The surface covered here is a shallow, mixed patch on ribosome-binding factor A, a small bacterial protein that helps the small ribosomal subunit mature. Helices rich in acidic residues flank a strand that offers small polar and greasy side chains, with the chain's flexible start at one edge. The binder is a nanobody, whose three variable loops (CDR1, CDR2 and CDR3) do most of the touching. Nothing was tested at the bench: the structures, and every effect on binding, are a model's predictions. Both chains are numbered sequentially from the first residue shown.

Target sequence: MDYNRSDRVGDLLLELVSQLLMKEVSDPRIGAITLTGAEVSKDLRHAKIYFSILEGSEKKTQVASGLKSATGFIRGRVAKDLKLRFVPTIEFIYDETEDRARRIEDLLKQADVKKTT
Starting nanobody: QVQLVESGGGLVQAGGSLRLSCAASGFTSNFAYRAWYRQAPGKEREWVAAIYRFTGYTKYADSVKGRFTISRDNAKNTVYLQMNSLKPEDTAVYYCYVRSSRPYWGQGTQVTVSA

Backbone model:
């Protein structure tokens, strides 16, 4: 079975948390971000919510701090808006997918290896 | 059951264009992240382009920027890759990748660009 209860909770969290970050969280450290995924533990107690920064990665520590500060508010709203018996803990994780690809390209340009173009 | 089906690959001359499609079936939700990857023979799979559901923003690998465009049709649960000004080095199997709570990969579609 590819799609289980933890997957459903993850998708619900993504929808709600994305709306909260856009409409109700005003922490200036967060800035322009987007959510890219969520992983919820099988026991539904823990959630990792992945985010990307739309204007570059140099602000990731600042953004992560702002998101950590907002986590209590976010969990409180999740408890009210979703009909969950227990609200999972929430950890925000920077999604490094595009940054990893760019870092590899930069290293190749700096080394003695030929450029791919 | 979740299935991703890529289509639109084929053989094209350098300078030509192709449009890849990735249709999702068996899904009950829209994916937060949709992307294209590619893998040339003997090379590692590499990221090409992505589109984010919640913002609509797109990002591209430097090697394809300005030539490739990722787009979506949420009503059809489909993501597209428009590939213009194709070069022989774009020859690869192109894979659709989607994620929200877990990742899914398509089967791949071959793109071959002849000189």
């Amino acid at each position: 079975m590819d799609y289980n209860r933890s997957d459903r909770v993850g998708d619900l969290l993504l929808e709600l948390v994305s709306q909260l970050l856009m409409k109700e969280v005003s922490d200036p450290r967060i800035g322009a971000i987007t959510l890219t995924g969520a992983e919820v533990s099988k026991d539904l107690r823990h959630a990792k919510i992945y985010f990307s920064i739309l204007e570059g990665s140099e602000k990731k520590t600042q953004v992560a701090s702002g998101l950590k500060s907002a986590t209590g508010f976010i969990r409180g709203r999740v408890a009210k808006d979703l009909k969950l018996r227990f609200v999972p803990t929430i950890e925000f994780i920077y999604d490094e997918t595009e940054d990893r690809a760019r870092r590899i390209e930069d290293l190749l340009k700096q080394a003695d290896v030929k450029k791919t173009t | 059951q979740v299935q991703l089906v890529e289509s639109g690959g084929g053989l094209v001359q350098a300078g030509g264009s192709l449009r890849l499609s990735c249709a999702a079936s068996g899904f009950t939700s829209n994916f937060a992240y949709r992307a294209w990857y590619r893998q040339a023979p003997g090379k590692e799979r590499e990221w090409v382009a992505a589109i984010y559901r919640f913002t609509g923003y797109t990002k591209y690998a430097d090697s394809v920027k300005g030539r490739f465009t990722i787009s979506r049709d949420n009503a059809k649960n489909t993501v597209y890759l428009q590939m213009n000004s194709l070069k022989p080095e774009d020859t690869a199997v192109y894979y659709c990748y989607v994620r929200s709570s877990r990742p899914y990969w398509g089967q791949g579609t071959q793109v071959t660009v002849s000189a």

In the starting model, CDR2 lay across the target's strand and first helix. The binder's Phe54 sat among the target's Leu14, Glu15, Ser18 and Leu35, while Arg53 paired with Glu15. Tyr52 covered Thr34 and Thr36 and hydrogen-bonded to Glu98. From CDR1, Tyr33 also met Thr36 and Glu98. In CDR3, Arg102 paired with the target's Asp7, Arg99 with Asp95, and the backbone of Ser100 bonded to that of Ala38. This was the first current lead.

## Round 1: two positions in CDR2

The mutations were arginine 53 to lysine and lysine 59 to arginine. Together they were predicted to bind more tightly, and both were carried forward. Lys53 kept the salt bridge with the target's Glu15. At 59, lysine had reached only the backbone of the target's Ile53; arginine reached the backbones of Ile53 and Leu54 and also formed a salt bridge with Glu98. That added charge pairing may explain the gain, though the two mutations were not separated.

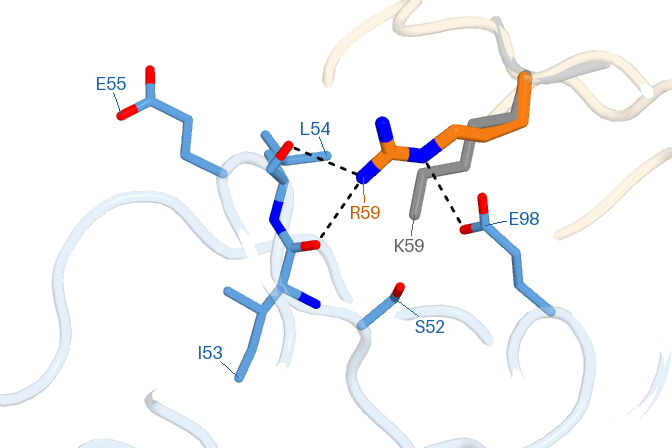
Lysine 59 to arginine near the target's Ile53, Leu54 and Glu98, with the old side chain gray, the new one orange and the target's residues blue. In every panel, a dashed line is a polar contact in that particular model; a bond that most other predictions lack is treated as absent in the text.

## Round 2: two positions in CDR1

Threonine 28 to leucine was tried with tyrosine 33 to threonine. The pair scored below the current lead and was dropped. Thr28 had hydrogen-bonded to the target's Tyr3 through both backbone and side chain; Leu28 made no lasting contact. Thr33 swapped the tyrosine's packing against Thr36 for a hydrogen bond to that residue's backbone. The whole binder also moved, and Lys53 lost its partner Glu15. Replacing a large aromatic ring with a small side chain probably cost contact area, but the shares of the two mutations are unknown.

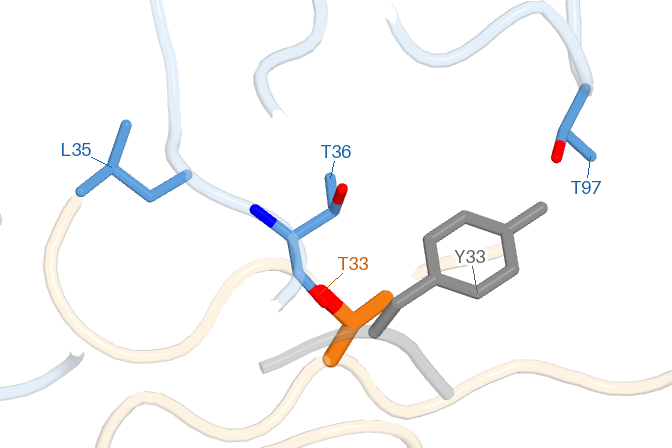
Tyrosine 33 to threonine, with the target's Leu35, Thr36 and Thr97.

## Round 3: two positions in CDR3

Here the mutations were serine 101 to methionine and tyrosine 104 to histidine. Predicted binding was about level with the current lead, which stayed in place. Met101 spread over the target's Asp7, Gly10, Asp11, Leu14 and Ala38, where serine had touched only Asp7. His104, however, lost the tyrosine's contact with Met1 and its hydrogen bond to the backbone of Asp2. The gains and losses may have offset each other.

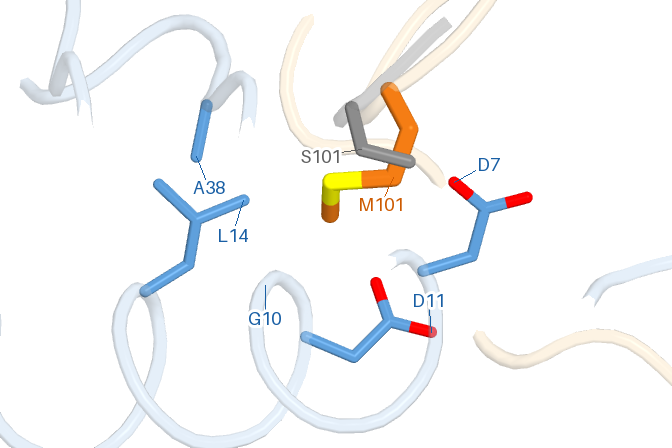
Serine 101 to methionine, with the target's Asp7, Gly10, Asp11, Leu14 and Ala38.

## Round 4: one position in CDR1

The only mutation was tyrosine 33 to leucine. It was predicted to bind much more weakly, so Tyr33 stayed. In the current lead, that tyrosine lay against the target's Thr36. The model could not place the leucine version reliably, so there are no new contacts to compare. Leucine is greasy but has neither an aromatic ring nor a hydroxyl, and one or both may matter here.

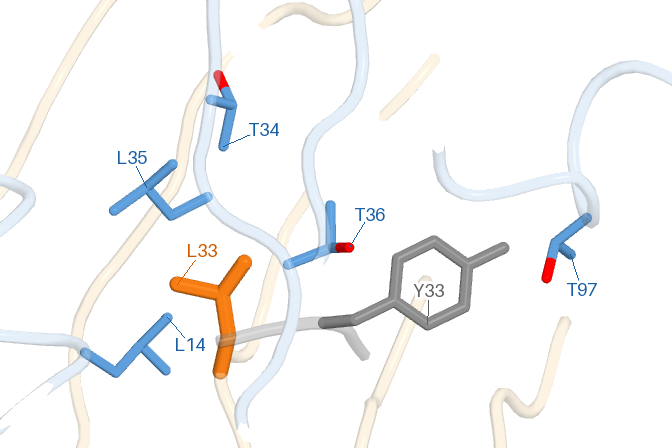
Tyrosine 33 to leucine, with the target's Leu14, Thr34, Leu35, Thr36 and Thr97.

## Round 5: three positions in CDR1 and CDR2

Three mutations came together: threonine 28 to tryptophan, lysine 53 to tyrosine and arginine 59 to tyrosine. Predicted binding was greatly reduced, and none was kept. The residues replaced had bonded to the target's Tyr3, paired with Glu15 and paired with Glu98, respectively. No dependable placement came out of the model. Two positive charges facing acidic residues were removed, a likely handicap, but the blame cannot be divided among the three.

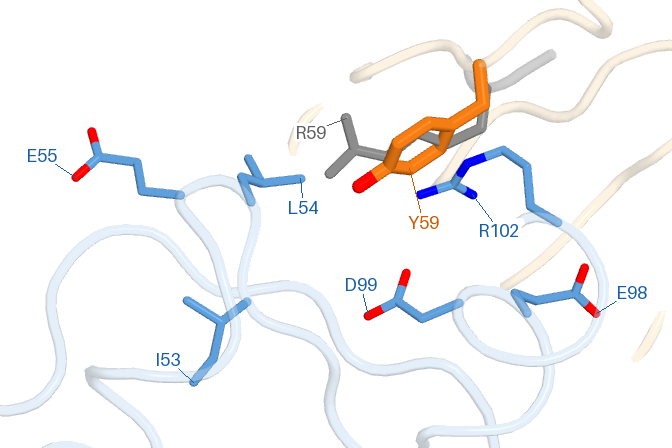
Arginine 59 to tyrosine, with the target's Ile53, Leu54, Glu98 and Arg102.

## Round 6: one position in CDR2

Phenylalanine 54 to histidine was tried alone. It scored far below the current lead, and Phe54 was retained. Histidine still lay against the target's Leu14, Glu15 and Ser18, and even gained hydrogen bonds to Glu15 and Ser18, but it lost Leu35. Elsewhere, Tyr104 let go of Met1. A polar ring is probably a poorer match than a greasy one for a site lined by two leucines, and the new hydrogen bonds did not make up for it.

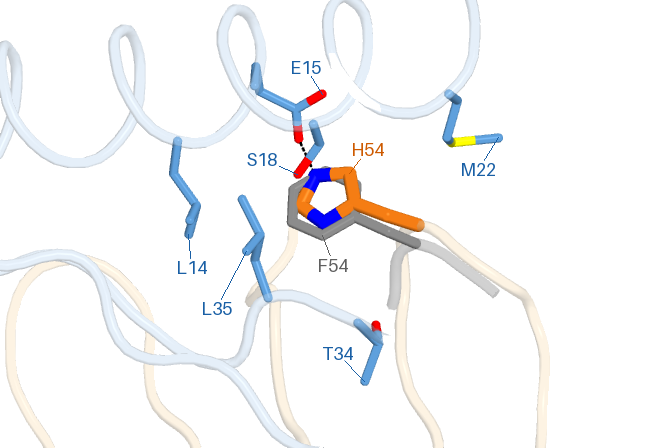
Phenylalanine 54 to histidine, with the target's Leu14, Glu15, Ser18 and Leu35.

## Round 7: one position in CDR3

Arginine 102 to threonine was the single mutation. The result was predicted to bind more weakly than the current lead, which was left unchanged. Arg102 had lain against the target's Asp7 and formed a salt bridge with it; Thr102 only grazed that residue. Threonine is short and uncharged, so losing the charge pair is the likely cause.

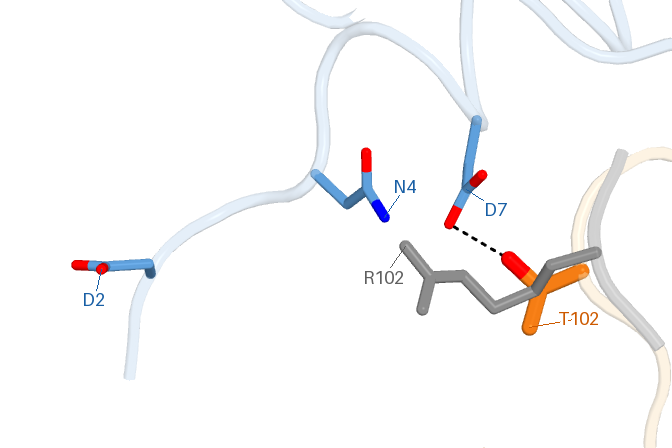
Arginine 102 to threonine, with the target's Asp2, Asn4 and Asp7.

## Round 8: one position each in CDR2 and CDR3

Arginine 59 to tryptophan was combined with serine 101 to lysine. Predicted binding fell sharply, and neither mutation was adopted. Arg59 had been paired with the target's Glu98, and Ser101 had touched Asp7. The modelled placement was too uncertain to show what the newcomers did. Tryptophan cannot replace arginine's charge beside Glu98, which may have hurt, but the effect of Lys101 was not isolated.

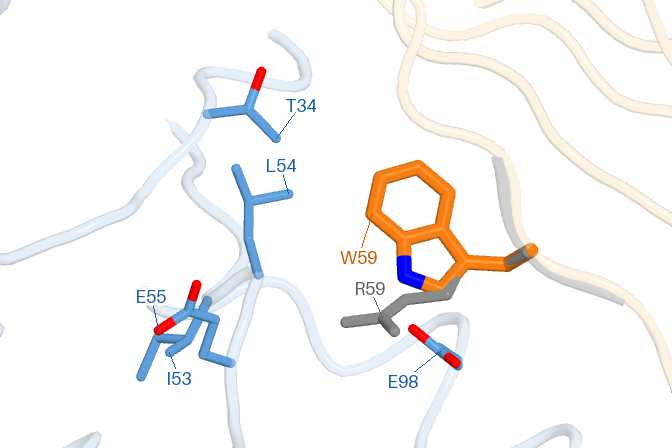
Arginine 59 to tryptophan, laid onto the earlier design's pose, with the target's Ile53, Leu54 and Glu98.

## Round 9: one position in CDR3

The mutation was tyrosine 104 to glutamate. It was predicted to bind far more weakly, and the current lead kept its tyrosine. Tyr104 had rested on the target's Met1 and hydrogen-bonded to the backbone of Asp2. Glu104 held on to neither, although Ser100 picked up a hydrogen bond to Asp11. A negative charge is probably unwelcome so close to acidic Asp2 and Asp7.

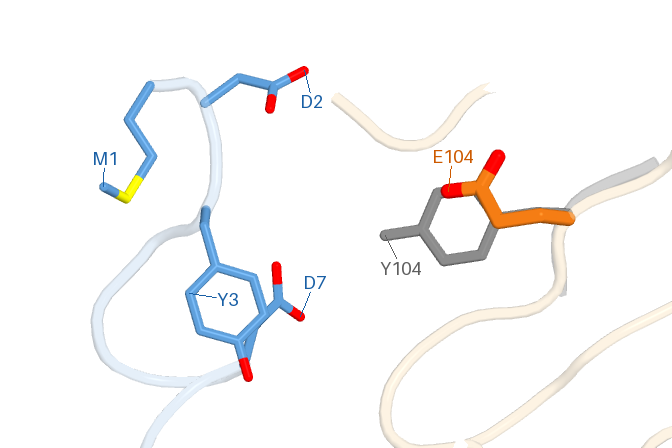
Tyrosine 104 to glutamate, with the target's Met1, Asp2, Tyr3 and Asp7.

## Round 10: one position in CDR3

Serine 101 to glycine was tested alone. The design scored above the current lead and replaced it, so Gly101 was carried forward. Serine had lain against the target's Asp7; glycine, with no side chain to offer, only brushed Ala38 and Glu39. The direct contacts therefore shrank while predicted binding improved, and they do not explain the result.

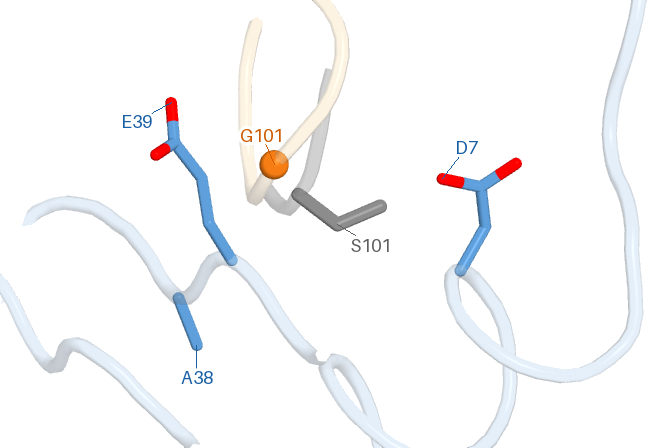
Serine 101 to glycine, with the target's Asp7, Ala38 and Glu39.

## Round 11: three positions in CDR2 and CDR3

The mutations were arginine 59 to lysine, serine 100 to glycine and glycine 101 back to serine. This trio was predicted to bind much more weakly and was set aside. Lys59 kept the salt bridge with the target's Glu98, and Gly100 kept its backbone bond to Ala38. Ser101 even gained contacts with Asp7, Gly10 and Asp11. Meanwhile, Val2 lost Met1 and Tyr3, and Thr28 lost its backbone bond to Tyr3. Those losses may have contributed, but the contacts do not clearly account for so large a drop.

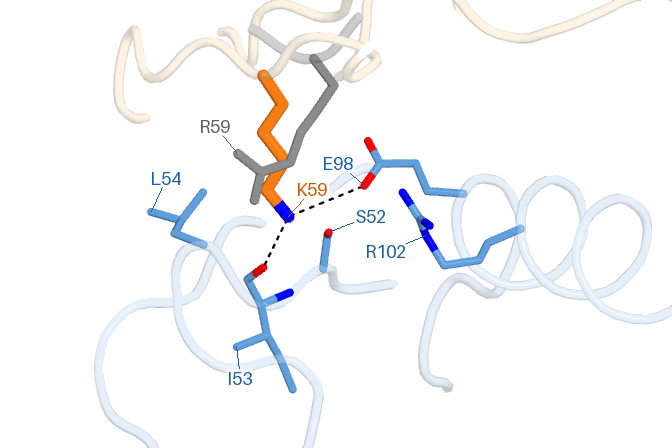
Arginine 59 to lysine, with the target's Ile53, Leu54, Glu98 and Arg102.

## Round 12: three positions in CDR1 and CDR2

Glycine 26 to phenylalanine, tyrosine 52 to histidine and tyrosine 57 to histidine were introduced together. The current lead scored far higher and remained. Tyr52 had covered the target's Thr34, Thr36 and Leu54 and hydrogen-bonded to Glu98; Tyr57 had lain against Leu54; Gly26 had come close to Tyr3. With no trustworthy placement, the damage cannot be assigned. Exchanging two large tyrosines for smaller, more polar rings may have reduced the packing.

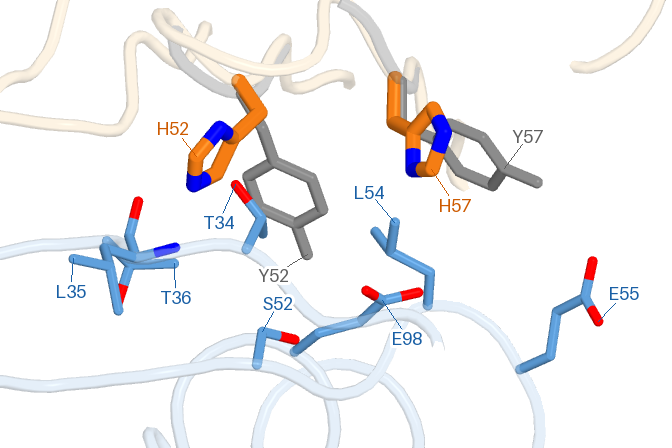
Tyrosines 52 and 57 to histidine, laid onto the earlier design's pose, with the target's Thr34, Thr36, Leu54 and Glu98.

## Round 13: one position each in CDR2 and CDR3

This pair was arginine 59 to aspartate and glycine 101 to alanine. Predicted binding was strongly reduced, so Arg59 and Gly101 stayed. Arg59 had paired with the target's Glu98, whereas aspartate brings a negative charge to the same neighborhood. Repulsion is a plausible reason, but the model gave no reliable view of the complex, and Ala101 was never tried separately.

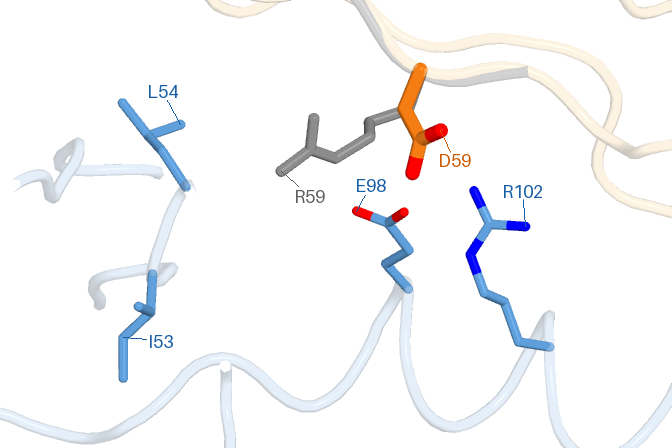
Arginine 59 to aspartate, laid onto the earlier design's pose, with the target's Leu54, Glu98 and Arg102.

## Round 14: one position each in CDR2 and CDR3

Lysine 53 to arginine was joined by arginine 102 to threonine. The double mutant was predicted to bind more weakly, and the current lead held. Arg53 preserved the salt bridge with the target's Glu15. Arg102 had paired with Asp7 and hydrogen-bonded to the backbone of Asp2, and Thr102 kept only a glancing touch on Asp7. Since the same threonine had also reduced predicted binding by itself in Round 7, the lost charge is again a likely contributor.

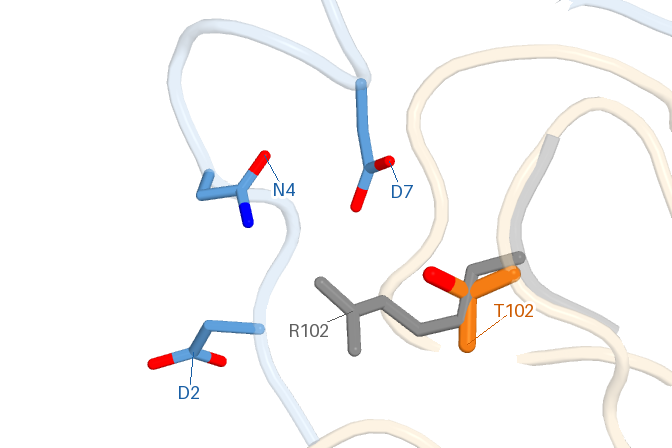
Arginine 102 to threonine, with the target's Asp2, Asn4 and Asp7.

## Round 15: two positions in CDR2

Tyrosine 52 to phenylalanine was paired with arginine 59 to alanine. Together they scored far below the current lead, and both were rejected. Each original residue had bonded to the target's Glu98, Tyr52 by a hydrogen bond and Arg59 by a salt bridge. Neither phenylalanine nor alanine has a polar side chain to do so, a likely weakness. The model's placement was unreliable, and the two effects remain entangled.

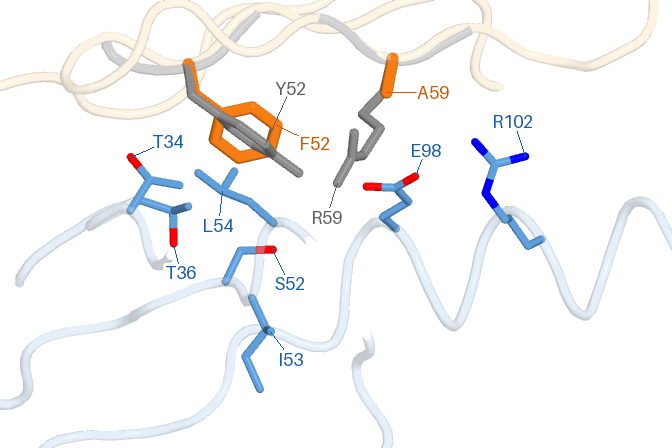
Tyrosine 52 to phenylalanine and arginine 59 to alanine, laid onto the earlier design's pose, with the target's Thr34, Thr36, Leu54 and Glu98.

## Round 16: one position in CDR2

Tyrosine 57 to serine was the lone mutation. It was predicted to bind much more weakly, leaving the current lead as it was. Tyr57 had rested against the target's Leu54. Serine is too small to cover as much of that leucine, which may be part of the reason, though the model offered no dependable structure to check.

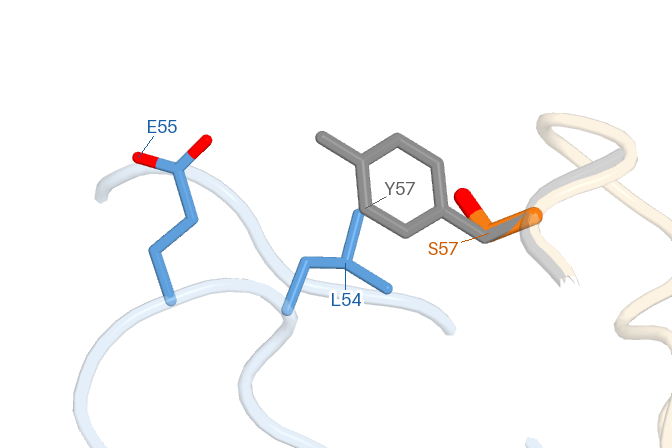
Tyrosine 57 to serine, laid onto the earlier design's pose, with the target's Leu54 and Glu55.

## Round 17: one position in each CDR

The mutations were arginine 34 to serine, tyrosine 57 to serine and serine 100 to glycine. As a set they were predicted to bind more tightly, and all three entered the current lead. Position 34 had no lasting target contact before or after. Ser57 only skimmed the target's Leu54, while Gly100 kept the backbone bond to Ala38, which needs no side chain. Nearby, Arg99 gained Gly37 and Gly101 gained a backbone bond to Asp11. Ser57 had fared badly alone, so its companions, or the combination, must have changed the outcome; which one is unknown.

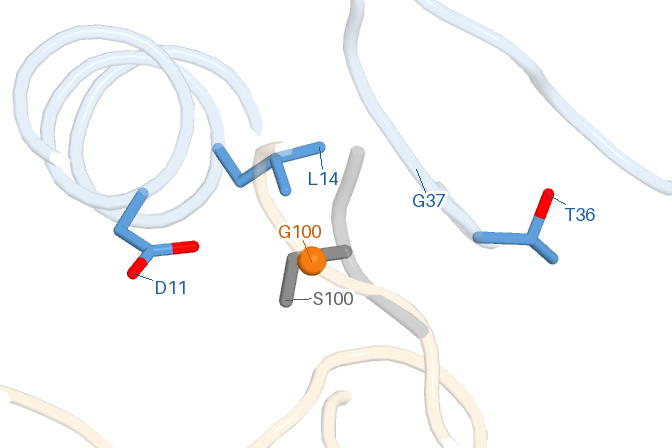
Serine 100 to glycine, with the target's Asp11, Leu14, Thr36 and Gly37.

## Round 18: one position in CDR1

Tyrosine 33 to phenylalanine removed a single hydroxyl. Predicted binding was reduced, and the tyrosine was kept. Phe33 still lay against the target's Thr36, but Trp47 and Tyr60 of the binder both lost contacts with Arg102. The hydroxyl had no direct target bond in the current lead, so its value may be indirect.

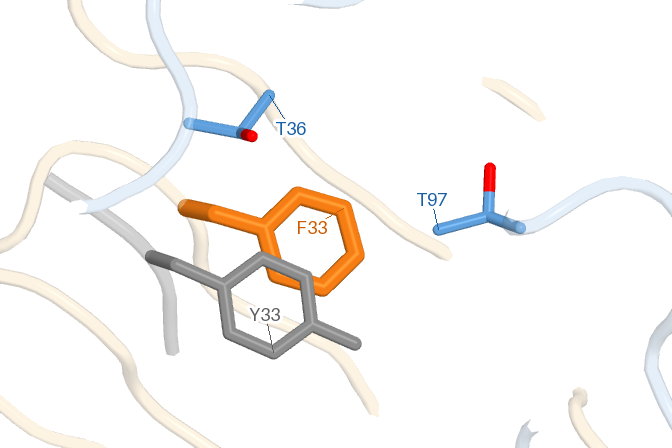
Tyrosine 33 to phenylalanine, with the target's Thr36 and Thr97.

## Round 19: three positions in CDR1 and CDR2

Phenylalanine 27 to leucine, threonine 28 to alanine and arginine 59 to proline were combined. The trio was predicted to bind far more weakly and was discarded. Phe27 and Thr28 had both engaged the target's Tyr3, and Arg59 had paired with Glu98. Proline carries no charge for that pairing, a probable cost, but no reliable placement emerged and no mutation was isolated.

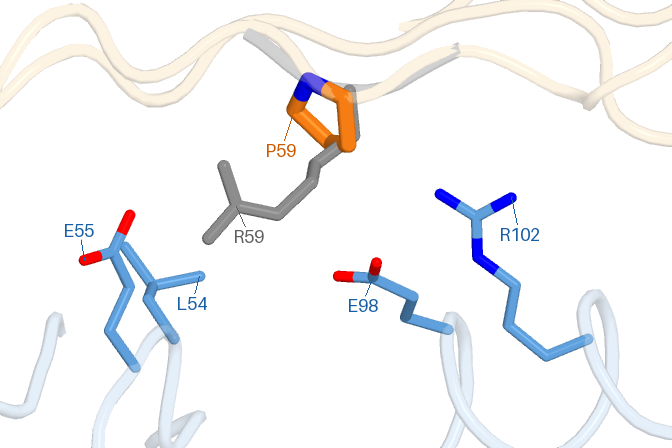
Arginine 59 to proline, laid onto the earlier design's pose, with the target's Leu54, Glu98 and Arg102.

## Where the rounds ended

The best design was the lead set in Round 17, predicted to bind far more tightly than the starting nanobody. It carries Ser34, Lys53, Ser57, Arg59, Gly100 and Gly101.

Best design: QVQLVESGGGLVQAGGSLRLSCAASGFTSNFAYSAWYRQAPGKEREWVAAIYKFTGSTRYADSVKGRFTISRDNAKNTVYLQMNSLKPEDTAVYYCYVRGGRPYWGQGTQVTVSA

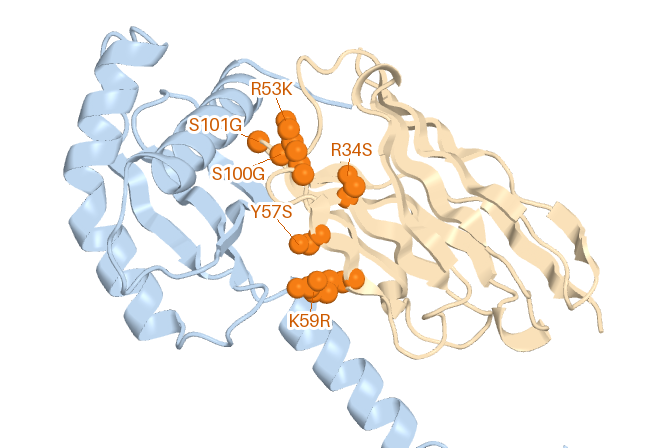
The whole complex, with the target pale blue, the binder pale orange and the side chains that differ from the start shown as orange spheres.

## What this target wants from a binder

The predictions favor positive charge where the target is acidic. Arginine at 102 suits Asp7, and threonine there was unfavorable even alone. At 59, arginine pairs with Glu98; every replacement scored far lower, lysine included, though always alongside other mutations. At 53, lysine and arginine both pair with Glu15, and neither was shown to be better by itself.

They also favor aromatic side chains at a few points. Phenylalanine at 54 suits the greasy site around Leu14 and Leu35 better than histidine. Tyrosine at 33 outscored both leucine and phenylalanine in single tests. Tyrosine at 52 looks useful against Thr34, Thr36 and Glu98, but it was only ever changed in company. At 104, tyrosine suits Met1 and Asp2; histidine was tolerated alongside Met101, while glutamate was strongly disfavored.

In CDR3, glycine at 101 was favored over serine when tested alone. Glycine at 100 keeps the backbone bond to Ala38, but its own benefit is unproven. Serine at 57 is advisable only with its Round 17 companions.

What to avoid, on these predictions, is negative charge facing the acidic patch, small or polar replacements for Phe54 and Tyr33, and the assumption that more contacts mean tighter binding: Ser101 touched more of the target than Gly101, yet glycine was preferred.